Designing a minibinder for an SGNH hydrolase-type esterase domain

The starting design is an 82-residue minibinder that rests its first and third helices on the target, an SGNH hydrolase-type esterase domain-containing protein. All structures and effects here are predicted rather than measured, and real binding may differ.

Target: MISPGSRYVALGSSFAAGPGIAPVLDKAAGRSGRNYPHLVAERLGLDLVDVTYSGATTAHLLTDRQDDAAPQIDAVGPDTALVTVTAGGNDLDYIGSLLRGSLMNTLAKPATIFGRRVANRIRARVSYLRDDTAYDATAASLAEIVRRIQDRAPSSRILLVDYLAVVGPATRPRLDVPLNEEQLPSVALMADRLAGAFAQAAEKTGAELVALSDVSKKHAVGSAEPWTTGFSLRSPRFGGVVPYHPNEAGMAAVAEYVVRQLEQGPN

Starting design: DLLDLIDELFDLIEREVFNFKEFDDFASFFSRQFDDIFDYHMGDEDLSDEEYEKLKEAVKKYMDFVLRPNFTFKNLFGKLFR

Predicted structure:
């Protein structure tokens, strides 16, 4: 069990950073003081170094500067007891594709005055198809992140915390999200393949997996208690949200699963 | 044709919106390009002068809708095309 006061380094992109959730600690990173790393650190009394950054790819964790930020791995030192990692969605352009598809479907609807072919052309300006090599590369990058953490902090517990589901069985196409019957299964497949990349990386490296993807499907957009936000074009001034990202309830749920994993001890 | 026109108009937004600090400056730029782009793609279509001008105005009105979304649309649109 990790002792109070231990150093906890949180790595990841927007599904860890929590853009849209007050209070905002870093505007450029979209980093919330109520994201799951902060909730975990508060609950367990840990000394958090939160380097999560919205938009980060796995390269931004390993090798690349993002804006003015050094590669996130640089924060991991030999005194680190816990590292969490949520990344890879941006490598696949997962949420970006979902946003683009939602926007194209929204714009295609009024374009039907020009005919069905025009509306269909606008809807087609997105693809959810990715080669197997893209998912394999994402898994390999996650595994490399874990190995780099093992080298830098040999005594640390390393948790791969996968993505909360955005779409799920309760999500009604064209009602809860501006996606059609063909697109919704394709988005769900991307999410399942990303979750598979996390599982593969965990198996390959011995990192602990916090598998949220399947359990969170009943909390997808359109459910009674969603853990992720839906699509909106409304201004933030009039109640707009960061679309297709964890909400406060979702971050609390991720934190609960992380704490539960830590209480079980390493496998 | 009309499909190629729509593709170029959306491609123009994707290509250029980030080159402008203010969205209104991009919108003005887009407006200045519109007639030439429309005429390039639609000039050889079998349309009467009346049909041509009605379609041109209808497409322009649609693109005004595409370009006048709230702040969320501008931010989402920008991120989608980077």
């Amino acid at each position: 069990m990790i002792s109070p006061g231990s150093r906890y380094v949180a790595l990841g992109s927007s599904f860890a950073a929590g853009p849209g959730i007050a209070p905002v600690l870093d505007k450029a990173a979209g980093r919330s003081g109520r994201n799951y790393p902060h909730l975990v650190a508060e609950r367990l009394g840990l000394d958090l170094v939160d380097v999560t950054y919205s938009g980060a790819t796995t390269a931004h964790l390993l090798t690349d500067r993002q804006d003015d930020a050094a590669p996130q791995i640089d924060a991991v030192g030999p005194d680190t007891a816990l590292v969490t990692v949520t990344a890879g969605g941006n490598d696949l352009d997962y949420i970006g594709s979902l946003l683009r598809g939602s926007l194209m479907n929204t714009l295609a609807k009024p374009a039907t005055i020009f005919g069905r072919r025009v509306a269909n052309r606008i809807r087609a300006r997105v693809s959810y198809l990715r080669d197997d090599t893209a998912y394999d590369a994402t898994a390999a990058s996650l595994a490399e992140i874990v190995r780099r953490i093992q080298d830098r902090a040999p005594s640390s517990r390393i948790l791969l915390v996968d993505y909360l589901a955005v779409v799920g069985p309760a999500t009604r196409p064209r009602l809860d999200v501006p996606l059609n019957e063909e697109q919704l299964p394709s988005v769900a497949l991307m999410a399942d393949r990303l979750a598979g990349a996390f599982a593969q990386a965990a198996e390959k490296t011995g990192a602990e997996l916090v598998a949220l993807s399947d359990v969170s499907k009943k909390h997808a957009v359109g459910s009674a208690e969603p853990w992720t936000t839906g699509f909106s074009l409304r201004s933030p001034r009039f109640g707009g949200v960061v679309p297709y990202h964890p909400n406060e309830a979702g971050m609390a749920a991720v934190a609960e699963y992380v704490v539960r994993q830590l209480e079980q001890g390493p496998n | 044709d009309l499909l190629d026109l729509i593709d170029e108009l959306f491609d123009l937004i994707e290509r250029e919106v980030f080159n402008f600090k203010e969205f209104d400056d991009f919108a003005s730029f887009f407006s200045r390009q519109f007639d030439d782009i429309f005429d390039y793609h639609m000039g050889d279509e079998d349309l009467s002068d009346e049909e041509y001008e009605k379609l041109k105005e209808a497409v322009k009105k649609y693109m005004d809708f595409v370009l006048r979304p709230n702040f969320t649309f501008k931010n989402l649109f920008g991120k989608l095309f980077r």

Helix 1 lays L2, L3, I6 and F10 against the target's helices, while its D7, D11 and E14 pair with the target's R121, R125 and R100. Helix 3 runs from the target's F114 past L107 and L103 to loop residues L233 and P243. Each mutant is built on the incumbent, the best design so far, and its changes carry forward only if it takes that place.

Q: Say we engineer E14→L into the binder. Gain, loss, or no real change in predicted binding?

A: A large loss. E14 forms salt bridges with the target's R100 and R125, whereas leucine only grazes R125. The missing charge is the likely cost.

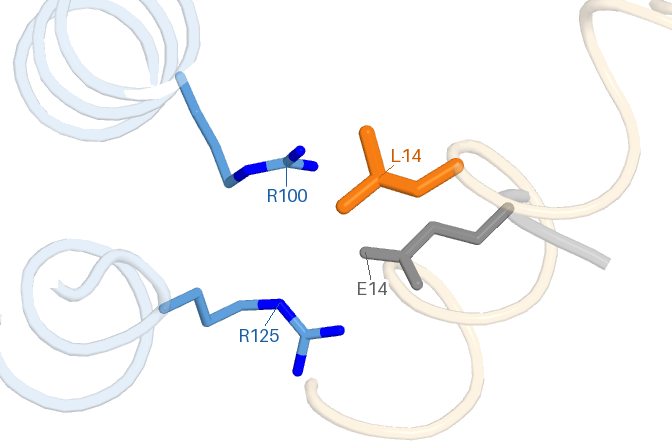
E14→L beside the target's R100 and R125, with the old side chain gray, the new one orange and target residues blue. Each close-up shows one of several predicted models, with close polar atoms joined by dashes; the discussion ignores those that don't recur across predictions.

Q: Would E14→A be predicted to bind better or worse than the incumbent?

A: Far worse, with no reliable placement on the target. Alanine cannot form salt bridges either, which suggests that leucine's trouble is more than its bulk.

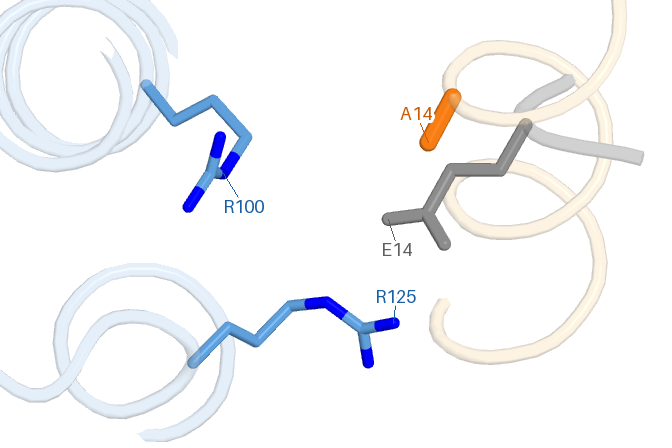
E14→A with the target's R100 and R125.

Q: Does F10→L + E14→Q + F73→E + L80→R weaken or strengthen predicted binding?

A: It weakens it greatly, and the binder shifts. L10 loses the target's M104, Q14 offers R125 a hydrogen bond in place of a salt bridge, E73 leaves L103 for R234, and R80 gives up L99. No single change can be blamed.

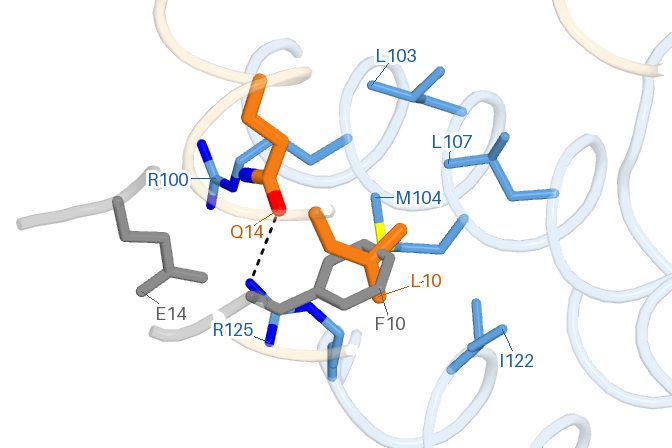
F10→L and E14→Q with the target's R100, M104, L107, I122 and R125.

Q: Say we introduce L2→I. Gain, loss, or no real change in the prediction?

A: No real change. Isoleucine keeps the target's V118 and adds F114, and the binder's R82 gains a salt bridge with the target's D67. Extra contacts need not improve a design, and L2 stays.

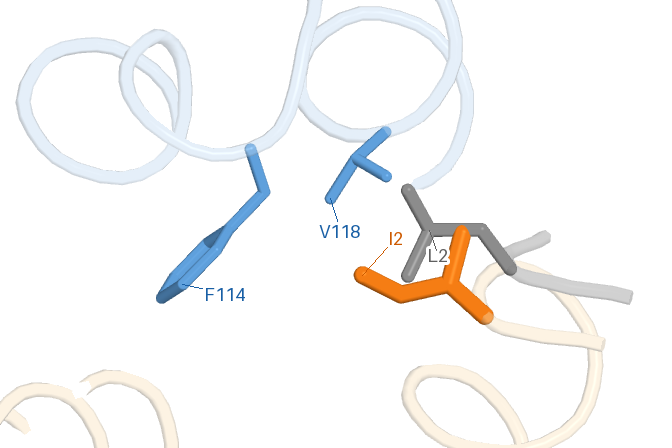
L2→I with the target's F114 and V118.

Q: Is L55→Y expected to bind better or worse than the incumbent?

A: Far worse. L55 in helix 3 leans on the target's F114, and the mutant has no dependable pose. A larger, polar-tipped ring may not fit there.

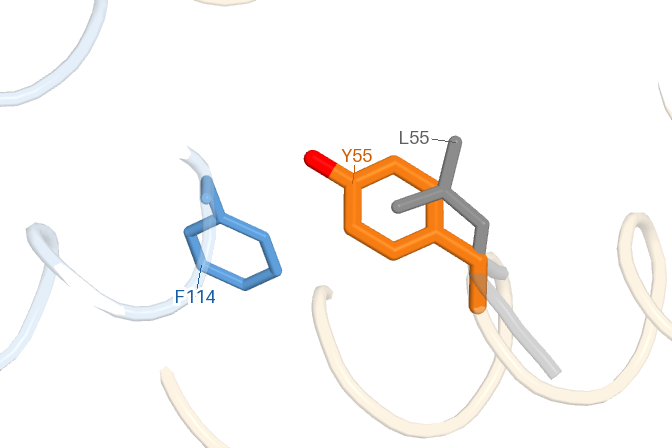
L55→Y by the target's F114, with the mutant laid onto the earlier pose.

Q: Does L2→D + D4→P + D7→E + F71→Y weaken or strengthen modelled binding?

A: It weakens it sharply, leaving the placement uncertain. Charge replaces the leucine on the target's V118, proline may distort helix 1, and the acid facing the target's R121 and R125 grows longer. Any could matter, as could the change at F71, which had no lasting contact.

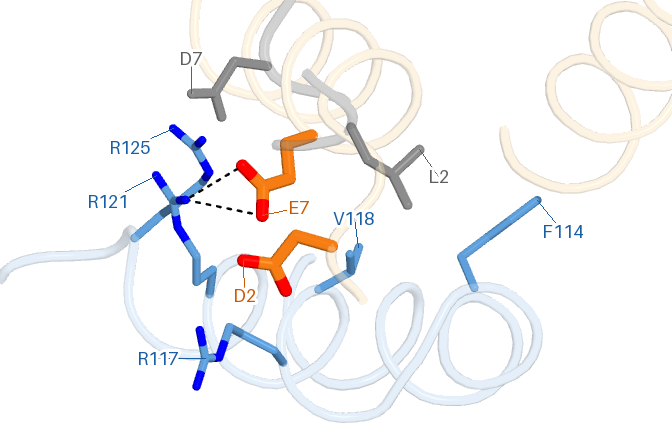
D7→E and L2→D with the target's F114, R117, V118, R121 and R125.

Q: Say we make D7→M. Is a gain, a loss, or no real change predicted?

A: A large loss, with no trustworthy pose. Methionine cannot replace D7's salt bridges to the target's R121 and R125, which probably help anchor helix 1.

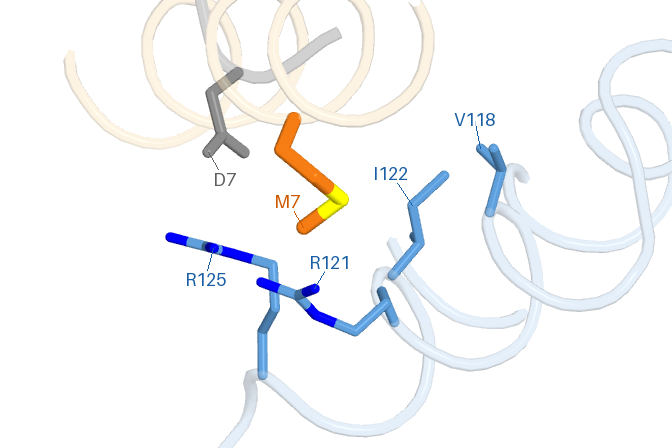
D7→M with the target's V118, R121, I122 and R125.

Q: Would P69→L be predicted to bind better or worse than the incumbent?

A: Better, and it becomes the incumbent. P69 has no stable target contact, while leucine nestles against the target's L103, L107 and L233. The binder's F73 gains the target's R100 and its L76 gains L233 and S235, though E14 loses its bridge to R100. Covering a hydrophobic patch probably helps, and removing proline may steady helix 3.

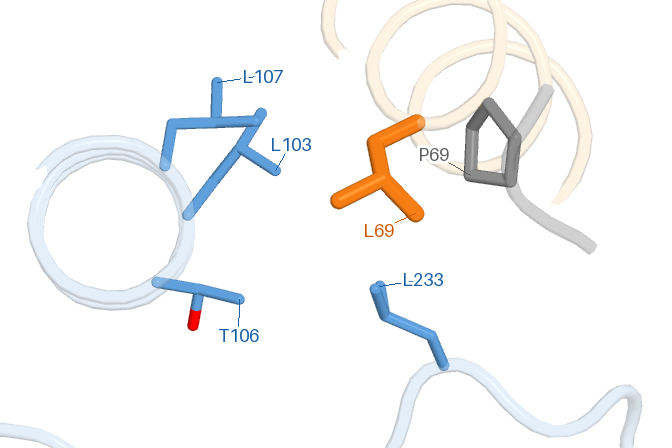
P69→L with the target's L103, T106, L107 and L233.

Q: Does F10→Y + F65→M + L80→E + R82→S weaken or strengthen predicted binding?

A: It weakens it greatly, and the binder moves. Y10 keeps the target's M104 but loses L107, I122 and R125, and M65 trades L107 and P110 for T106 and L233. E80 abandons the target's P19, V242 and H245, where L80 now sits, and S82 just brushes R100. Added polarity at hydrophobic sites is a plausible cause.

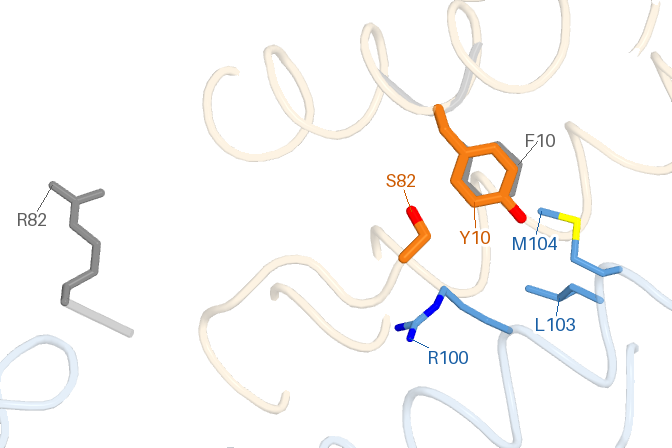
F10→Y and R82→S with the target's R100, L103 and M104, the old binder laid onto the new pose.

Q: Say we engineer D7→Y + Y62→F + F73→D + L80→F. Gain, loss, or no real change in predicted binding?

A: A large loss, with no reliable pose. The mutant removes D7's charge and the hydroxyl that likely bonds Y62 to the target's L107 backbone. It also puts an acid where F73 meets the target's L99 and L103. The separate effect of F80 cannot be read.

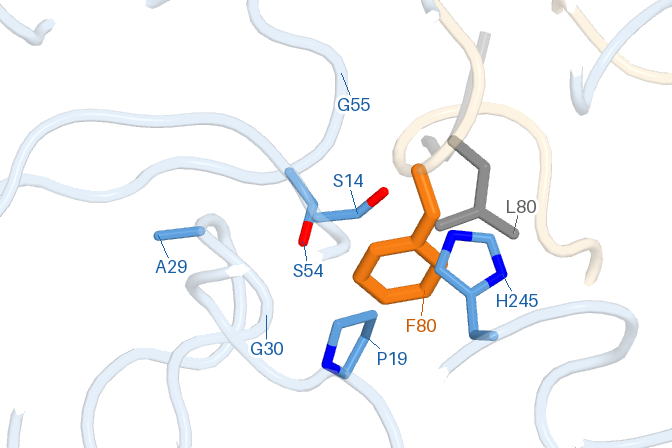
L80→F with the target's S14, P19, S54 and H245.

Q: Is I6→F expected to bind better or worse than the incumbent?

A: Neither; about the same, so it is not kept. Phenylalanine holds the target's V118 and swaps I122 for F114, while the binder's D7 loses its bridge to R125 and its Y62 loses I122. The gains and losses may cancel.

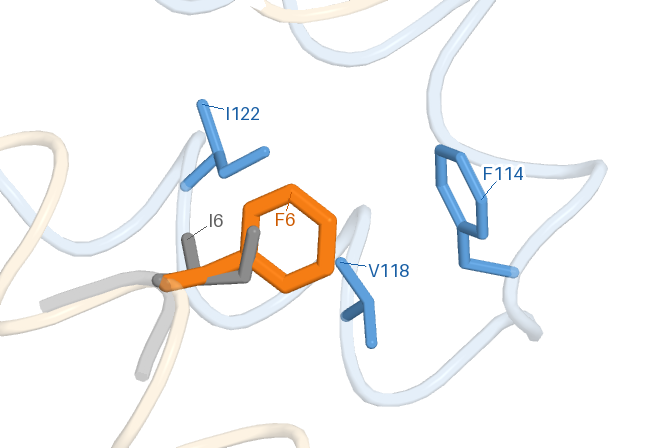
I6→F with the target's F114, V118 and I122.

Q: Does F65→Y weaken or strengthen modelled binding?

A: Neither; it is steady, and F65 stays. Both rings lie on the target's L107 and P110, so the hydroxyl seems tolerated but idle.

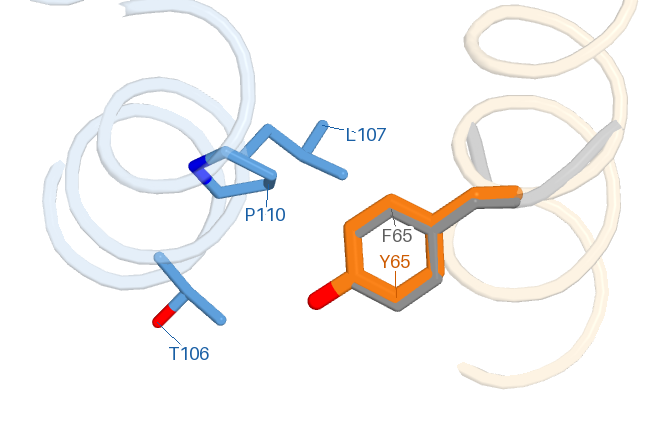
F65→Y with the target's T106, L107 and P110.

Q: Say we introduce I6→F + F73→M + L80→F + F81→I. Gain, loss, or no real change in the prediction?

A: A gain, and all four carry into the new incumbent. M73 keeps the target's L99 and L103 and trades R100 for F231 and L233. F80 adds the target's S14 and S54 to P19, V242 and H245, and forms a backbone hydrogen bond with G96. I81 retains the target's L99 and R100, and F6 sits on F114 and V118. Since I6→F alone is neutral, closer packing by helix 3 is the likelier source, though no one change can be credited.

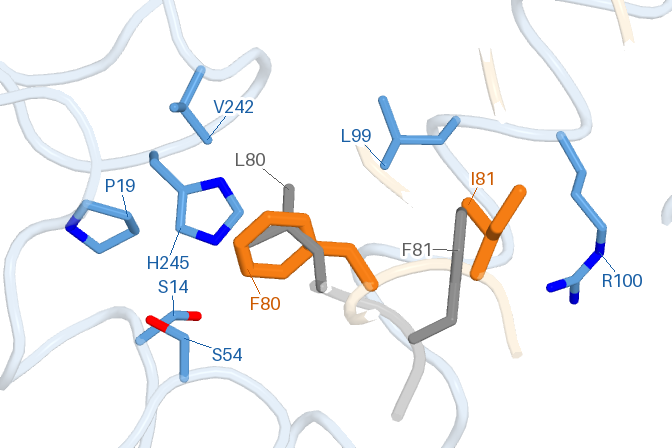
L80→F and F81→I with the target's S14, P19, S54, L99, R100, V242 and H245.

Q: Would Y62→V be predicted to bind better or worse than the incumbent?

A: Far worse. Valine still touches the target's A111 and F114, but loses P110, I122 and the hydrogen bond to L107's backbone. Tyrosine's reach and hydroxyl may both count.

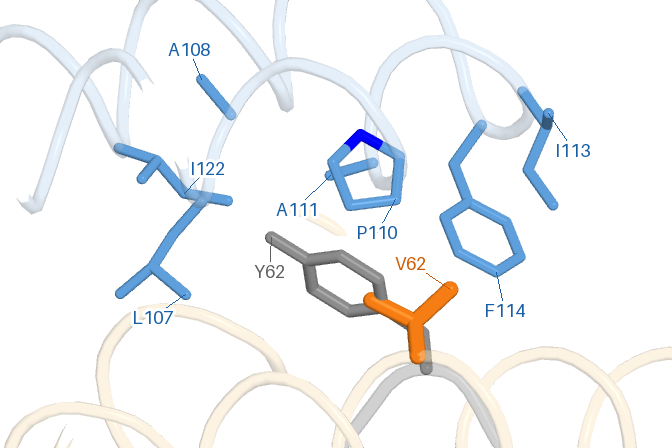
Y62→V with the target's L107, P110, A111, F114 and I122.

Q: Does F10→Y + V59→M + L69→Y + K79→T weaken or strengthen predicted binding?

A: It weakens it greatly, and the binder is displaced. Y10 loses the target's I122, Y69 exchanges L107 for L99, and M59 stays on F114. T79 gives up lysine's contact with the target's S54 and its hydrogen bond to the A28 backbone. Both Y10 mutants fare badly, but neither isolates that change.

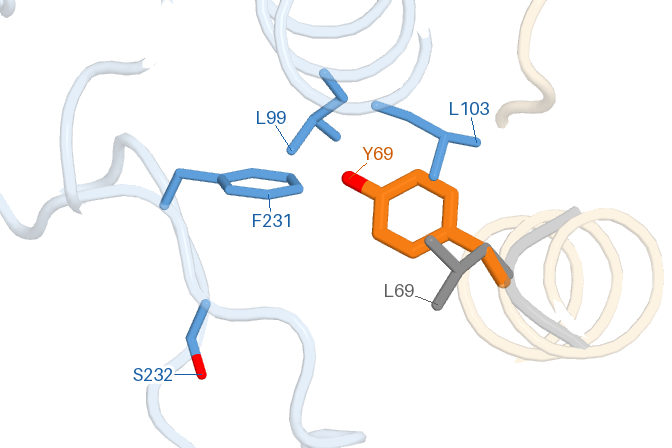
L69→Y with the target's L99, L103, F231 and S232, the old binder laid onto the new pose.

Q: Say we make F6→W + A58→M + F77→I + F80→L. Is a gain, a loss, or no real change predicted?

A: A large loss, with no dependable pose. W6 and M58 may crowd the target's F114, while I77 and L80 remove rings that lay against its loops around V242. Their separate effects are unknown.

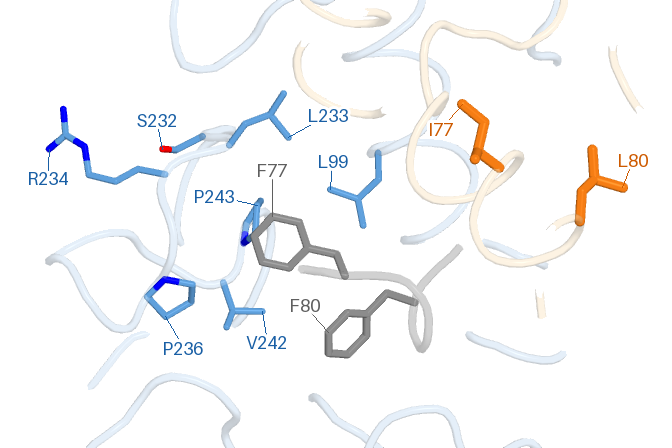
F80→L and F77→I with the target's L233, P236, V242 and P243, the mutant laid onto the earlier pose.

Q: Is V66→F expected to bind better or worse than the incumbent?

A: Far worse. Phenylalanine keeps the target's L107 and adds M104, but the binder's F65, M73 and F80 lose the target's P110, F231 and P19, respectively. The ring may wedge helix 3 out of place.

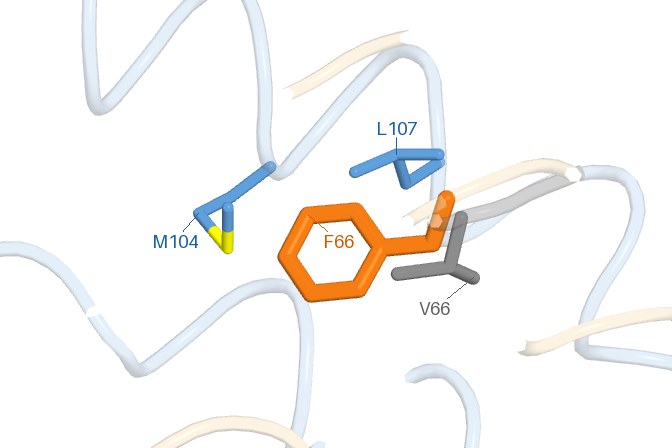
V66→F with the target's M104 and L107.

The best design overall carries I6→F + P69→L + F73→M + L80→F + F81→I. It has a confidently modelled interface and is predicted to bind far better than the starting design.

Final design: DLLDLFDELFDLIEREVFNFKEFDDFASFFSRQFDDIFDYHMGDEDLSDEEYEKLKEAVKKYMDFVLRLNFTMKNLFGKFIR

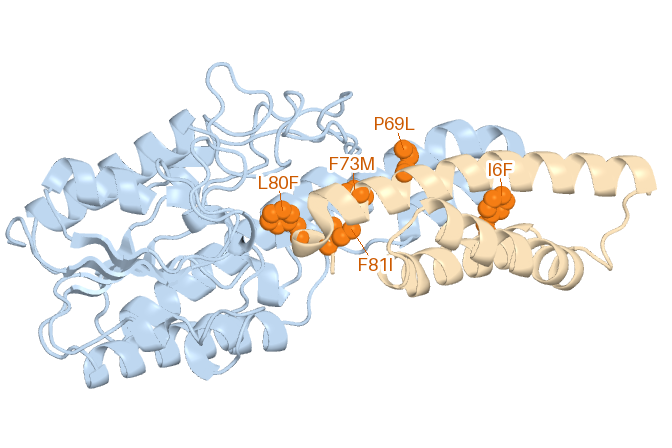
The final complex, with the target pale blue, the binder pale orange and side chains that differ from the start as orange spheres.

For this target, the predictions favor a long hydrophobic face edged with acids. On binder helix 1, they favor D7 and E14 facing the target's R121 and R125, alongside D11 and the ring of F10. On helix 3, they favor tyrosine at 62 for packing and a backbone hydrogen bond, and leucine at 69 against the target's L103 and L107. M73, F77, F80 and I81 cover the target's L99 and nearby loops, though their support comes only from combined changes.

There is latitude at binder positions 2 (leucine or isoleucine), 6 (isoleucine or phenylalanine) and 65 (phenylalanine or tyrosine). The predictions argue against neutralizing 7 or 14, shrinking 62, or placing aromatic rings at 55 or 66 and, less certainly, against charges at 73 or 80.